The starting design is a nanobody of 120 residues, modelled against a DUF2195 family protein from Massilia.

Target sequence: MMVIRSKLIQSAVLAVLGGGAAVSSAHAGEVTFQNSLRACVTITDVKISTQANLVLASTNIQMRKSIAECRCLSAVANYTSSVDAGGVRDVLQSGSIVLLSGGAKTFVLASDPTSVANKRVQVTLSCAGPL

Starting nanobody: QVKLQQSGGGLVQPGGSLRLSCAASESITSSINEGWYRQAPGNQRELVATILPDGGALYADSVKGRFTISRDNAKNTVYLQMNNLEPGDTAVYYCNLLRLLEVGLIERYWGQGTQVTVSS

In silico complex, binder last:
């Protein structure tokens, strides 16, 4: 008897019922956001999925105020996706998003679903460094 | 290539006001920030103010409450309104613009500089 505990697997099964549901049992553990810009933006409606071997976090961003008020020097924010691998933080993905308006924003968490399988994924969001 | 043309500097007494202008030769709607920096003799260039396309602004602590950055997209111009000027505000002021081009290429542009002198 197999127990599947990943929201990612449940979401993938619900979203794709059209034949070829030979989905491997890869699944992410809990995904948490460490939002250093939380005074300026709110991240809601987080949904994890896998498409073309990319692990994605689809989100909704609400702009409370400009990220300049969070000491960002540009409208670009950086994020990293990481897991704890034996006491060492292993960065899986780094990327950038433009935070000028709210709405749907997608974060790429990993390019290999097995890298997040049964692991807690931490996503950090912060100002882009000096440009 | 964007060119930034500055104007509005000069000599002013303490407590006075100046408005600096920085006109871009092309649209600034694709910018990811505009800013003002200043450099006094013997010092490093330091940030004075920056403004994002959404109108959000960030100021150096030394100028908060006295300086205001703004932009006019129709004129492709960024302004620095400087009130209650102090001798410590004496410097060459430079405007700066960053553009994020397709594929993440960033281009940085500087104005030619304008002298601001605050003396009694």
């Amino acid at each position: 008897m197999m127990v599947i505990r990943s929201k990612l697997i449940q979401s993938a099964v619900l979203a794709v019922l059209g034949g070829g549901a030979a989905v491997s049992s890869a699944h992410a553990g809990e995904v948490t956001f460490q939002n250093s810009l939380r005074a300026c933006v709110t991240i809601t409606d987080v949904k994890i999925s896998t498409q073309a071997n990319l692990v994605l976090a689809s989100t909704n961003i609400q702009m409370r105020k400009s990220i300049a008020e969070c000491r960002c020097l540009s409208a670009v924010a950086n994020y990293t996706s990481s897991v704890d691998a034996g006491g060492v933080r292993d960065v899986l993905q780094s990327g950038s998003i433009v935070l000028l308006s709210g709405g749907a924003k997608t974060f790429v968490l990993a390019s290999d679903p097995t890298s997040v399988a049964n692991k807690r994924v931490q996503v950090t969001l912060s100002c882009a460094g000096p440009l | 290539q964007v060119k930034l043309q500055q104007s509005g500097g000069g000599l002013v007494q303490p407590g006075g006001s100046l408005r600096l202008s920085c006109a871009a030769s092309e649209s600034i709607t694709s910018s990811i920030n505009e800013g003002w920096y200043r450099q006094a003799p013997g010092n490093q260039r330091e940030l004075v103010a920056t403004i994002l396309p959404d109108g959000g602004a960030l100021y150096a602590d030394s100028v908060k409450g006295r300086f205001t950055i703004s932009r006019d997209n129709a004129k492709n111009t960024v302004y620095l309104q400087m009130n209650n000027l102090e001798p410590g505000d004496t410097a060459v002021y430079y405007c700066n613009l960053l553009r994020l081009l397709e594929v993440g290429l960033i281009e940085r542009y500087w104005g030619q500089g304008t002298q601001v002198t605050v003396s009694s």

Numbering runs sequentially along each chain, not by an antibody scheme. All structures and binding effects here are computed, and none is measured.

The binder's CDR1 lies along the target's Leu73 to Ala75 loop, hydrogen bonding to its backbone. CDR2 covers the target's helical Ile67 and Ala68 and reaches Ser66, Arg71 and Leu100, while CDR3 meets the target's Leu131. Each trial mutates the working design, the best binder so far, and is compared with it.

## Trial 1

In CDR2, Pro53 rests on the target's Leu100, Gly56 grazes its Ser66 and Ala68, and Leu58 leans on its Arg71. Is the interaction likely to be reinforced by Pro53→Gln/Gly56→Thr/Leu58→Trp?

Prediction: No, likely badly undermined. No reliable pose emerges. Every replacement is larger, so crowding is plausible, but no single mutation can be blamed.

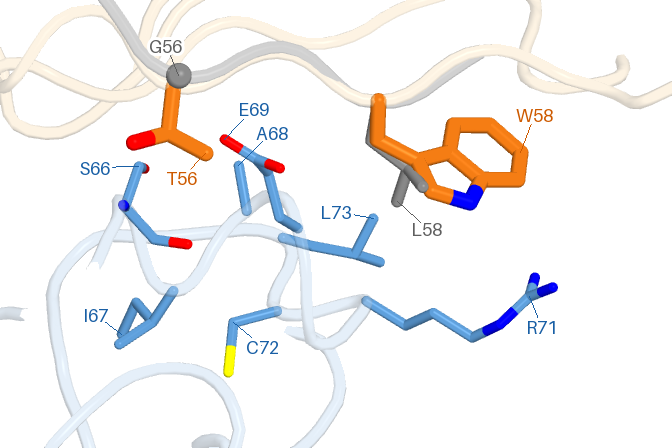
Leu58→Trp and Gly56→Thr are laid onto the earlier pose near the target's Ala68 and Arg71, with old side chains gray, new ones orange and target residues blue. In every panel, a dashed line is a polar contact in that particular model; some don't hold up in repeat predictions, and the text doesn't count them.

## Trial 2

Leu52 in CDR2 sits against the target's Ile67, Ala68 and Ser74. Is Leu52→Tyr a gain, a loss or a wash?

Prediction: A loss. The variant's placement is uncertain. Perhaps the larger ring cannot settle while the binder residues around it stay as they are.

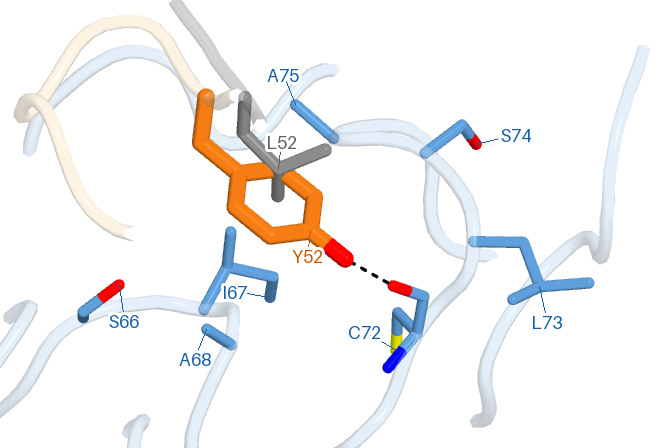
Leu52→Tyr is shown by the target's Ile67, Ala68 and Ser74.

## Trial 3

Tyr59 in CDR2 has no lasting contact with the target. Does the Tyr59→Leu variant lose or gain affinity?

Prediction: It gains affinity and becomes the working design. Leucine makes no lasting contact either, so the interface offers no direct explanation.

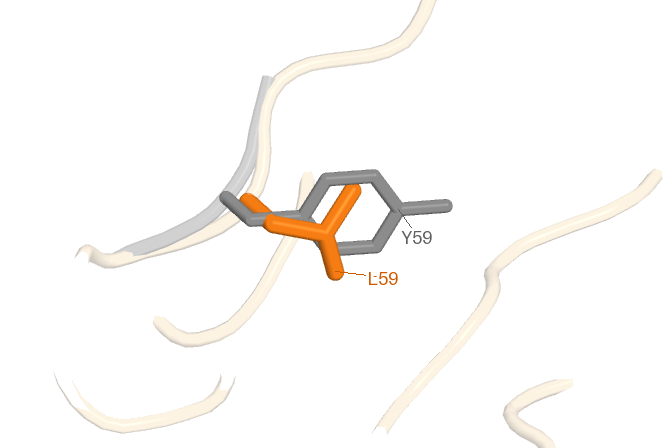
Tyr59→Leu is shown with the earlier binder laid onto the variant's pose and no target residue close enough to draw.

## Trial 4

Ile32 in CDR1 touches the target's Ser74 and shares a backbone hydrogen bond with its Ala75, while Ala57 in CDR2 brushes its Ala68. Is Ile32→Leu/Ala57→Thr likely to strengthen the interaction?

Prediction: No, likely left as is, and neither mutation is kept. In a shifted pose, Leu32 retains the backbone bond and rests on the target's Ala75 and Leu100, and Pro53 also reaches that Ala75. Thr57 stays marginal. One set of contacts seems to replace another of similar worth.

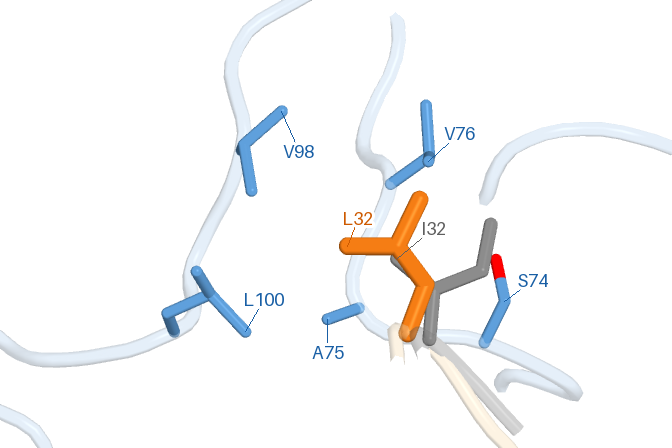
Ile32→Leu appears beside the target's Ser74, Ala75 and Leu100.

## Trial 5

Gly56 skims the target's Ser66 and Ala68. In CDR3, the binder's own Leu100 just reaches the target's Val98, and Leu105 has no regular partner. Gain, loss or wash for Gly56→Ser/Leu100→Glu/Leu105→Ala?

Prediction: A large loss, with no dependable pose. A carboxylate beside nonpolar valine may be costly, though the three mutations cannot be separated.

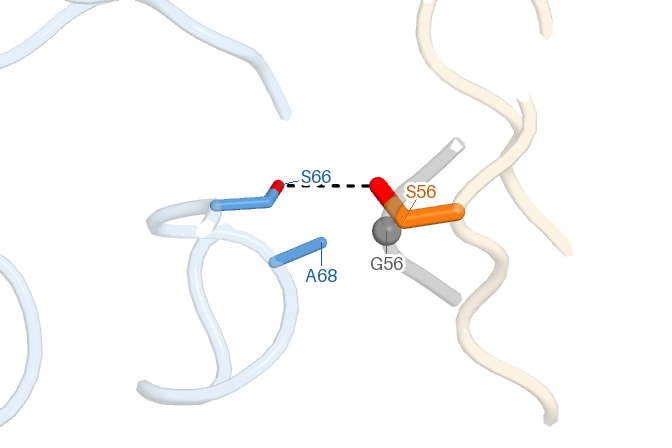
Gly56→Ser is drawn with the target's Ser66 and Ala68.

## Trial 6

Leu58 lies against the target's Arg71. Does affinity rise or fall with Leu58→Ile?

Prediction: It falls, and the pose becomes uncertain. Isoleucine matches leucine in size and greasiness but branches next to the backbone, so shape probably matters here.

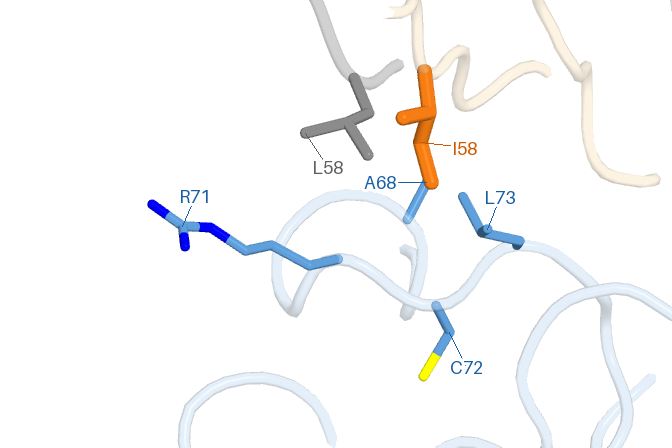
Leu58→Ile is shown near the target's Arg71 and Leu73.

## Trial 7

Leu58 still meets the target's Arg71, while Gly104 and Leu105 in CDR3 make no steady contact. Is the interaction likely to be reinforced by Leu58→Glu/Gly104→Ser/Leu105→Lys?

Prediction: No, likely undermined. Glutamate could in principle pair with arginine, but no trustworthy pose supports that. Lost nonpolar packing may contribute, as may the CDR3 mutations.

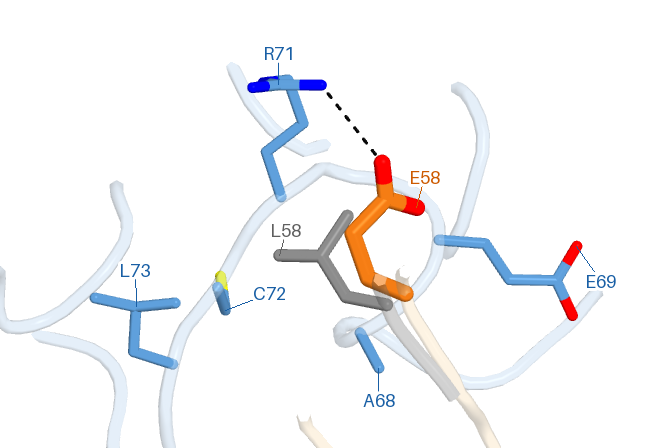
Leu58→Glu is drawn near the target's Glu69, Arg71 and Leu73.

## Trial 8

Leu52 covers the target's Ile67, Ala68 and Ser74, and Ile106 in CDR3 grazes its Leu131. Is Leu52→Glu/Ile106→Phe a gain, a loss or a wash?

Prediction: A loss, without a settled pose. Burying a charge against the target's nonpolar helix residues is a plausible cause, although it is not tested alone.

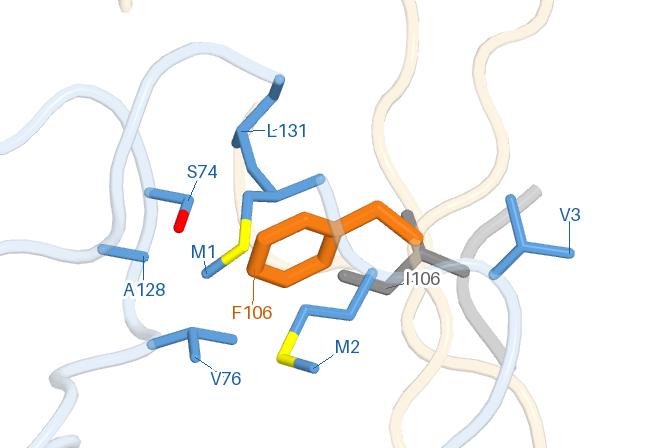
Ile106→Phe is laid onto the earlier pose near the target's Val76 and Leu131.

## Trial 9

Asp54 in CDR2 hydrogen bonds to the target's Ser66 and touches its Leu100. Does the Asp54→Thr variant lose or gain affinity?

Prediction: It loses a great deal, and no convincing pose remains. This lone mutation suggests that threonine's branched, neutral side chain cannot stand in for the carboxylate beside the serine.

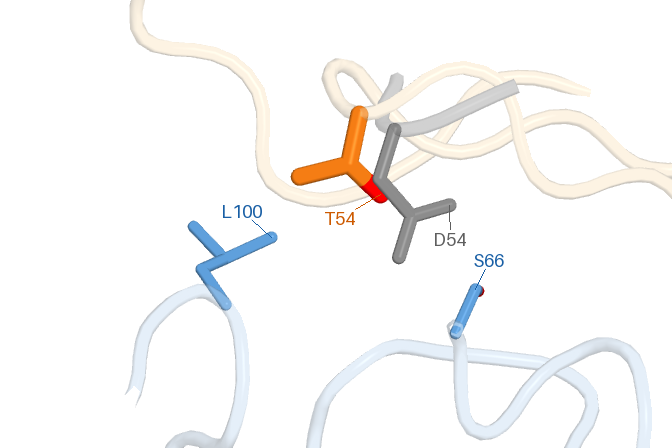
Asp54→Thr appears with the target's Ser66 and Leu100.

## Trial 10

Ala57 has only glancing contact with the target's Ala68, as does the binder's Leu100 with the target's Val98. Is Ala57→Val/Leu100→Phe likely to strengthen the interaction?

Prediction: Yes, likely strengthened, and both mutations join the working design. The pose shifts and Phe100 settles onto Val98, while Val57 stays peripheral. A broad ring suits that nonpolar strand residue, but the gain belongs to the pair.

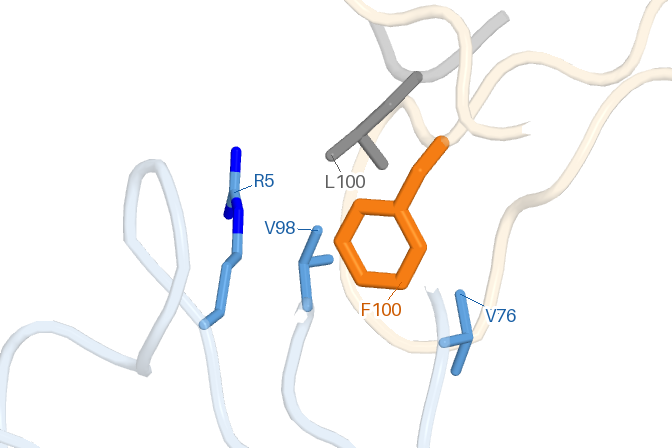
The binder's Leu100→Phe is shown by the target's Val76 and Val98.

## Trial 11

Leu52 now rests on the target's Ala68 and Ser74, while Glu102 and Val103 in CDR3 have no steady partners. Gain, loss or wash for Leu52→Phe/Glu102→Pro/Val103→Ser?

Prediction: A large loss, with no reliable placement. The ring may fit poorly in this setting, or proline may distort CDR3.

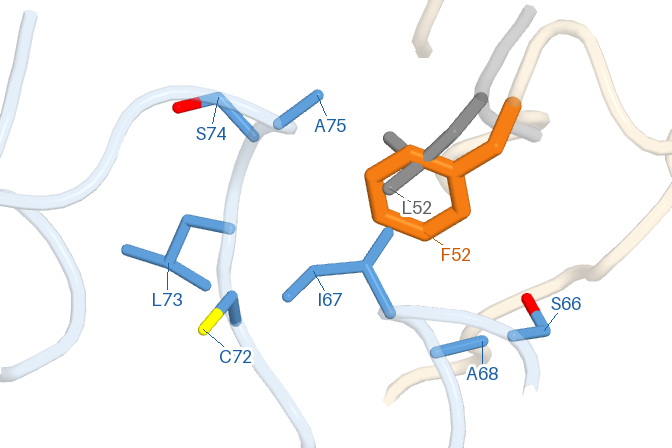
Leu52→Phe is drawn by the target's Ile67, Ala68 and Ser74.

## Trial 12

Leu52 has those same partners, the target's Ala68 and Ser74. With Leu59, Val57 and Phe100 now in place, does Leu52→Tyr lose or gain affinity?

Prediction: It loses heavily. Tyr52 adds packing on the target's Ile67 and a hydrogen bond to its Cys72 backbone. As the pose shifts, Ile32, Ile106 and Arg108 pick up the target's Leu100, Val76 and Leu131, respectively. However, Ile32 loses its backbone bond to the target's Ala75 and its contact with Val76. The ring may be accommodated at CDR1's expense.

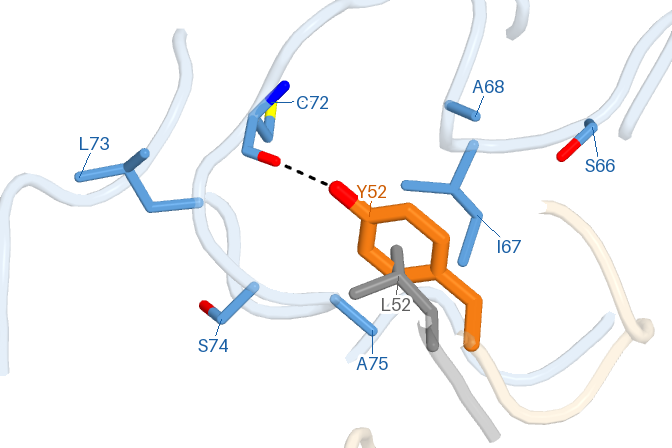
Leu52→Tyr is shown among the target's Ile67, Ala68, Cys72 and Ser74.

## Trial 13

Asn33 in CDR1 bonds to the target's Leu73 backbone and touches its Ser74. Leu52 meets the target's Ala68 and Ser74, and Pro53 its Leu100. Is the interaction likely to be reinforced by Asn33→Glu/Leu52→Tyr/Pro53→Gly?

Prediction: Yes, likely greatly reinforced, and all three enter the working design. Glu33 hydrogen bonds to the target's Ser74 and Ala75 backbone. Tyr52 spans the target's Ile67, Ala68, Ser74 and Ala75 and bonds to its Cys72 backbone, while Gly53 scarcely reaches its Leu100.

The pose moves, bringing Tyr37 and Arg108 onto the target's Leu131 in place of Leu98, and Ile106 onto its Val76. Ile32 again gives up the Ala75 bond and Val76 contact. Since tyrosine alone scores poorly, its companions appear decisive. Glu33 may restore CDR1's hold on Ala75, and glycine may let CDR2 relax around the ring, but neither is tested separately.

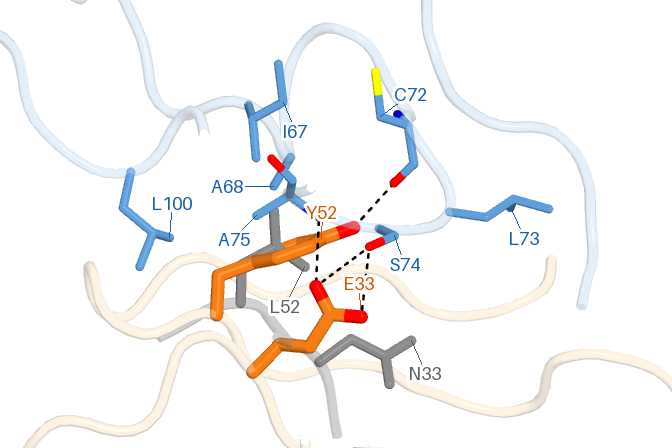
Leu52→Tyr and Asn33→Glu appear with the target's Cys72, Ser74 and Ala75.

## Trial 14

Gly56 brushes the target's Ser66 and Ala68, Leu58 now lies on its Arg71 and Leu73, and Leu101 in CDR3 has no lasting partner. Is Gly56→Pro/Leu58→Met/Leu101→Asp a gain, a loss or a wash?

Prediction: A wash, so the working design stands. In a shifted pose, Met58 also reaches the target's Ala68 and Cys72. Tyr52 gains backbone bonds to the target's Ala68 and Ser74, plus contact with its Leu100. These may be offset by the loss of Asp54's bond to the target's Ser66 and Ile106's packing on its Val76.

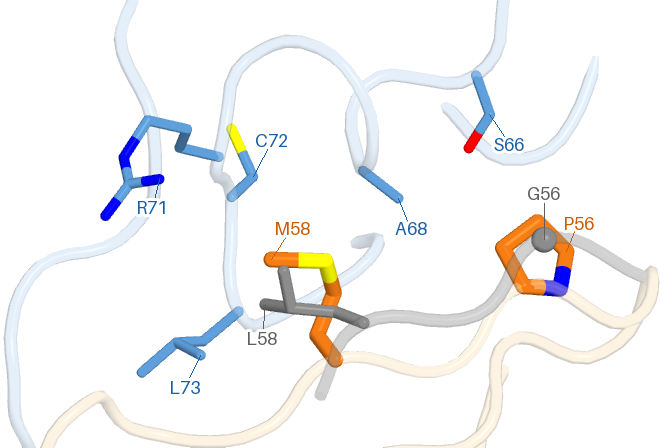
Leu58→Met and Gly56→Pro are drawn near the target's Ser66, Ala68 and Arg71.

## Trial 15

Gly56 still grazes the target's Ser66 and Ala68, and Arg108 in CDR3 lies against its Leu131. Does affinity rise or fall with Gly56→Pro/Arg108→Asn?

Prediction: It falls sharply, leaving no credible pose. Pro56 is tolerated in the previous trial, so suspicion falls on Asn108, which lacks arginine's long stem for packing on leucine. The different companion mutations leave that unproven.

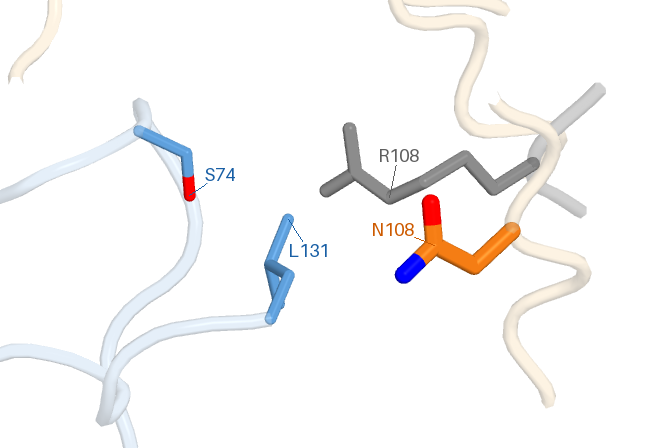
Arg108→Asn is shown with the target's Ser74 and Leu131.

## Trial 16

Leu58 touches the target's Arg71 and Leu73, while Leu105 makes no regular contact. Is Leu58→Met/Leu105→Gly likely to strengthen the interaction?

Prediction: No, likely left as is, and neither is kept. Met58 has the same partners, probably because it too is nonpolar and unbranched near the backbone. Gly105 finds no steady partner.

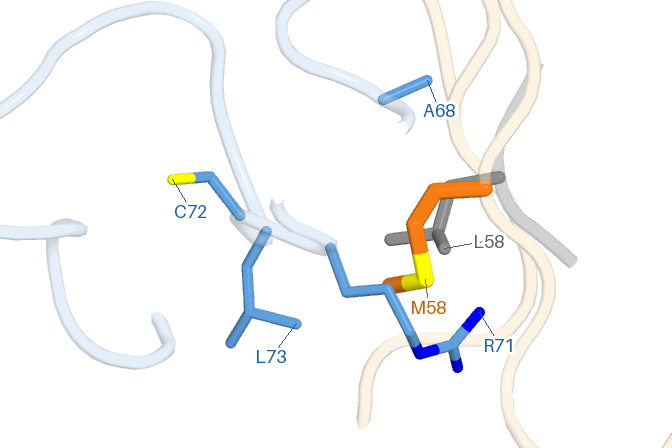
Leu58→Met appears beside the target's Arg71 and Leu73.

## Trial 17

Leu58 has the same hold on the target's Arg71 and Leu73, and Val103 has no steady partner. Gain, loss or wash for Leu58→Met/Val103→Phe?

Prediction: A wash, and the working design is unchanged. Methionine again reproduces leucine's contacts, and Phe103 finds nothing lasting. Nonpolar bulk seems to add little where it does not meet the target.

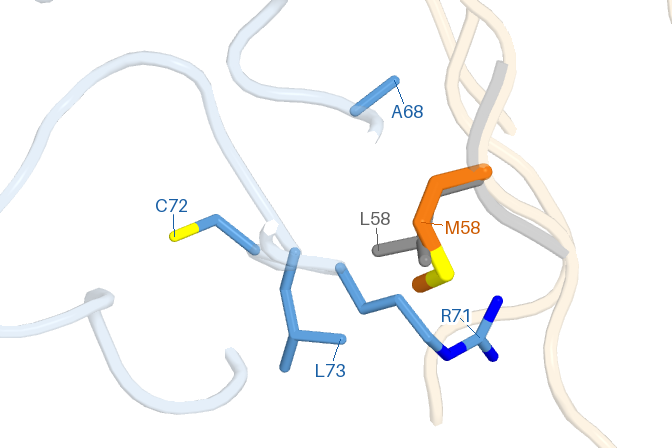
Leu58→Met is shown near the target's Arg71 and Leu73, with the earlier binder laid onto the variant's pose.

## Trial 18

In CDR3, Phe100 rests on the target's Val98 and Ile106 on its Val76. Does the Phe100→Gly/Ile106→Phe variant lose or gain affinity?

Prediction: Neither, so it is not carried forward. Gly100 lets go, but in a shifted pose Phe106 covers both valines, and Ile32 also reaches the target's Val76. One ring apparently takes over from the other.

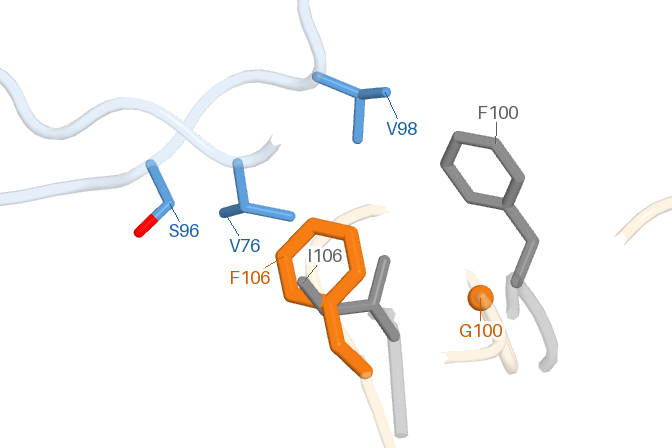
Ile106→Phe and Phe100→Gly are drawn with the target's Val76 and Val98.

## What the target wants

The best design comes from trial 13 and carries Asn33→Glu/Leu52→Tyr/Pro53→Gly/Ala57→Val/Tyr59→Leu/Leu100→Phe. It is predicted to bind far better than the start, with moderate confidence in its interface.

Final nanobody: QVKLQQSGGGLVQPGGSLRLSCAASESITSSIEEGWYRQAPGNQRELVATIYGDGGVLLADSVKGRFTISRDNAKNTVYLQMNNLEPGDTAVYYCNLLRFLEVGLIERYWGQGTQVTVSS

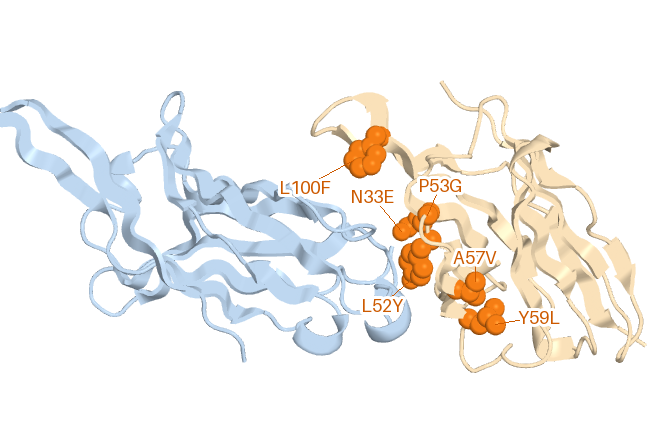
The whole final complex shows the target in pale blue, the binder in pale orange and the side chains that differ from the start as orange spheres.

The predictions favor hydrogen bonds to the target's Cys72 to Ala75 loop, surrounded by nonpolar packing. Glu33 and Tyr52 supply those bonds, as a set with Gly53. They also favor Asp54 facing the target's Ser66, and leucine or methionine at binder position 58 against the target's Arg71 and Leu73. Leu59 is preferred for reasons the contacts do not reveal.

The target's Val76 and Val98 appear to want nonpolar cover, from Ile32, Ile106 and Phe100, though the ring can sit at 106 instead. The target's Leu131 is met by the long Arg108 and the framework's Tyr37 and Trp110, with Arg45 bonding to its backbone. Also in the framework, Leu47 rests on the target's Leu73, and Asp61 forms a salt bridge with its Arg71, although Lys64 puts a like charge nearby.

In the binder, the predictions argue against threonine at 54, isoleucine at 58 and tyrosine at 52 without its companions. More tentatively, since these come only in combinations, they discourage glutamate at 52, 58 or 100 and a short polar side chain at 108.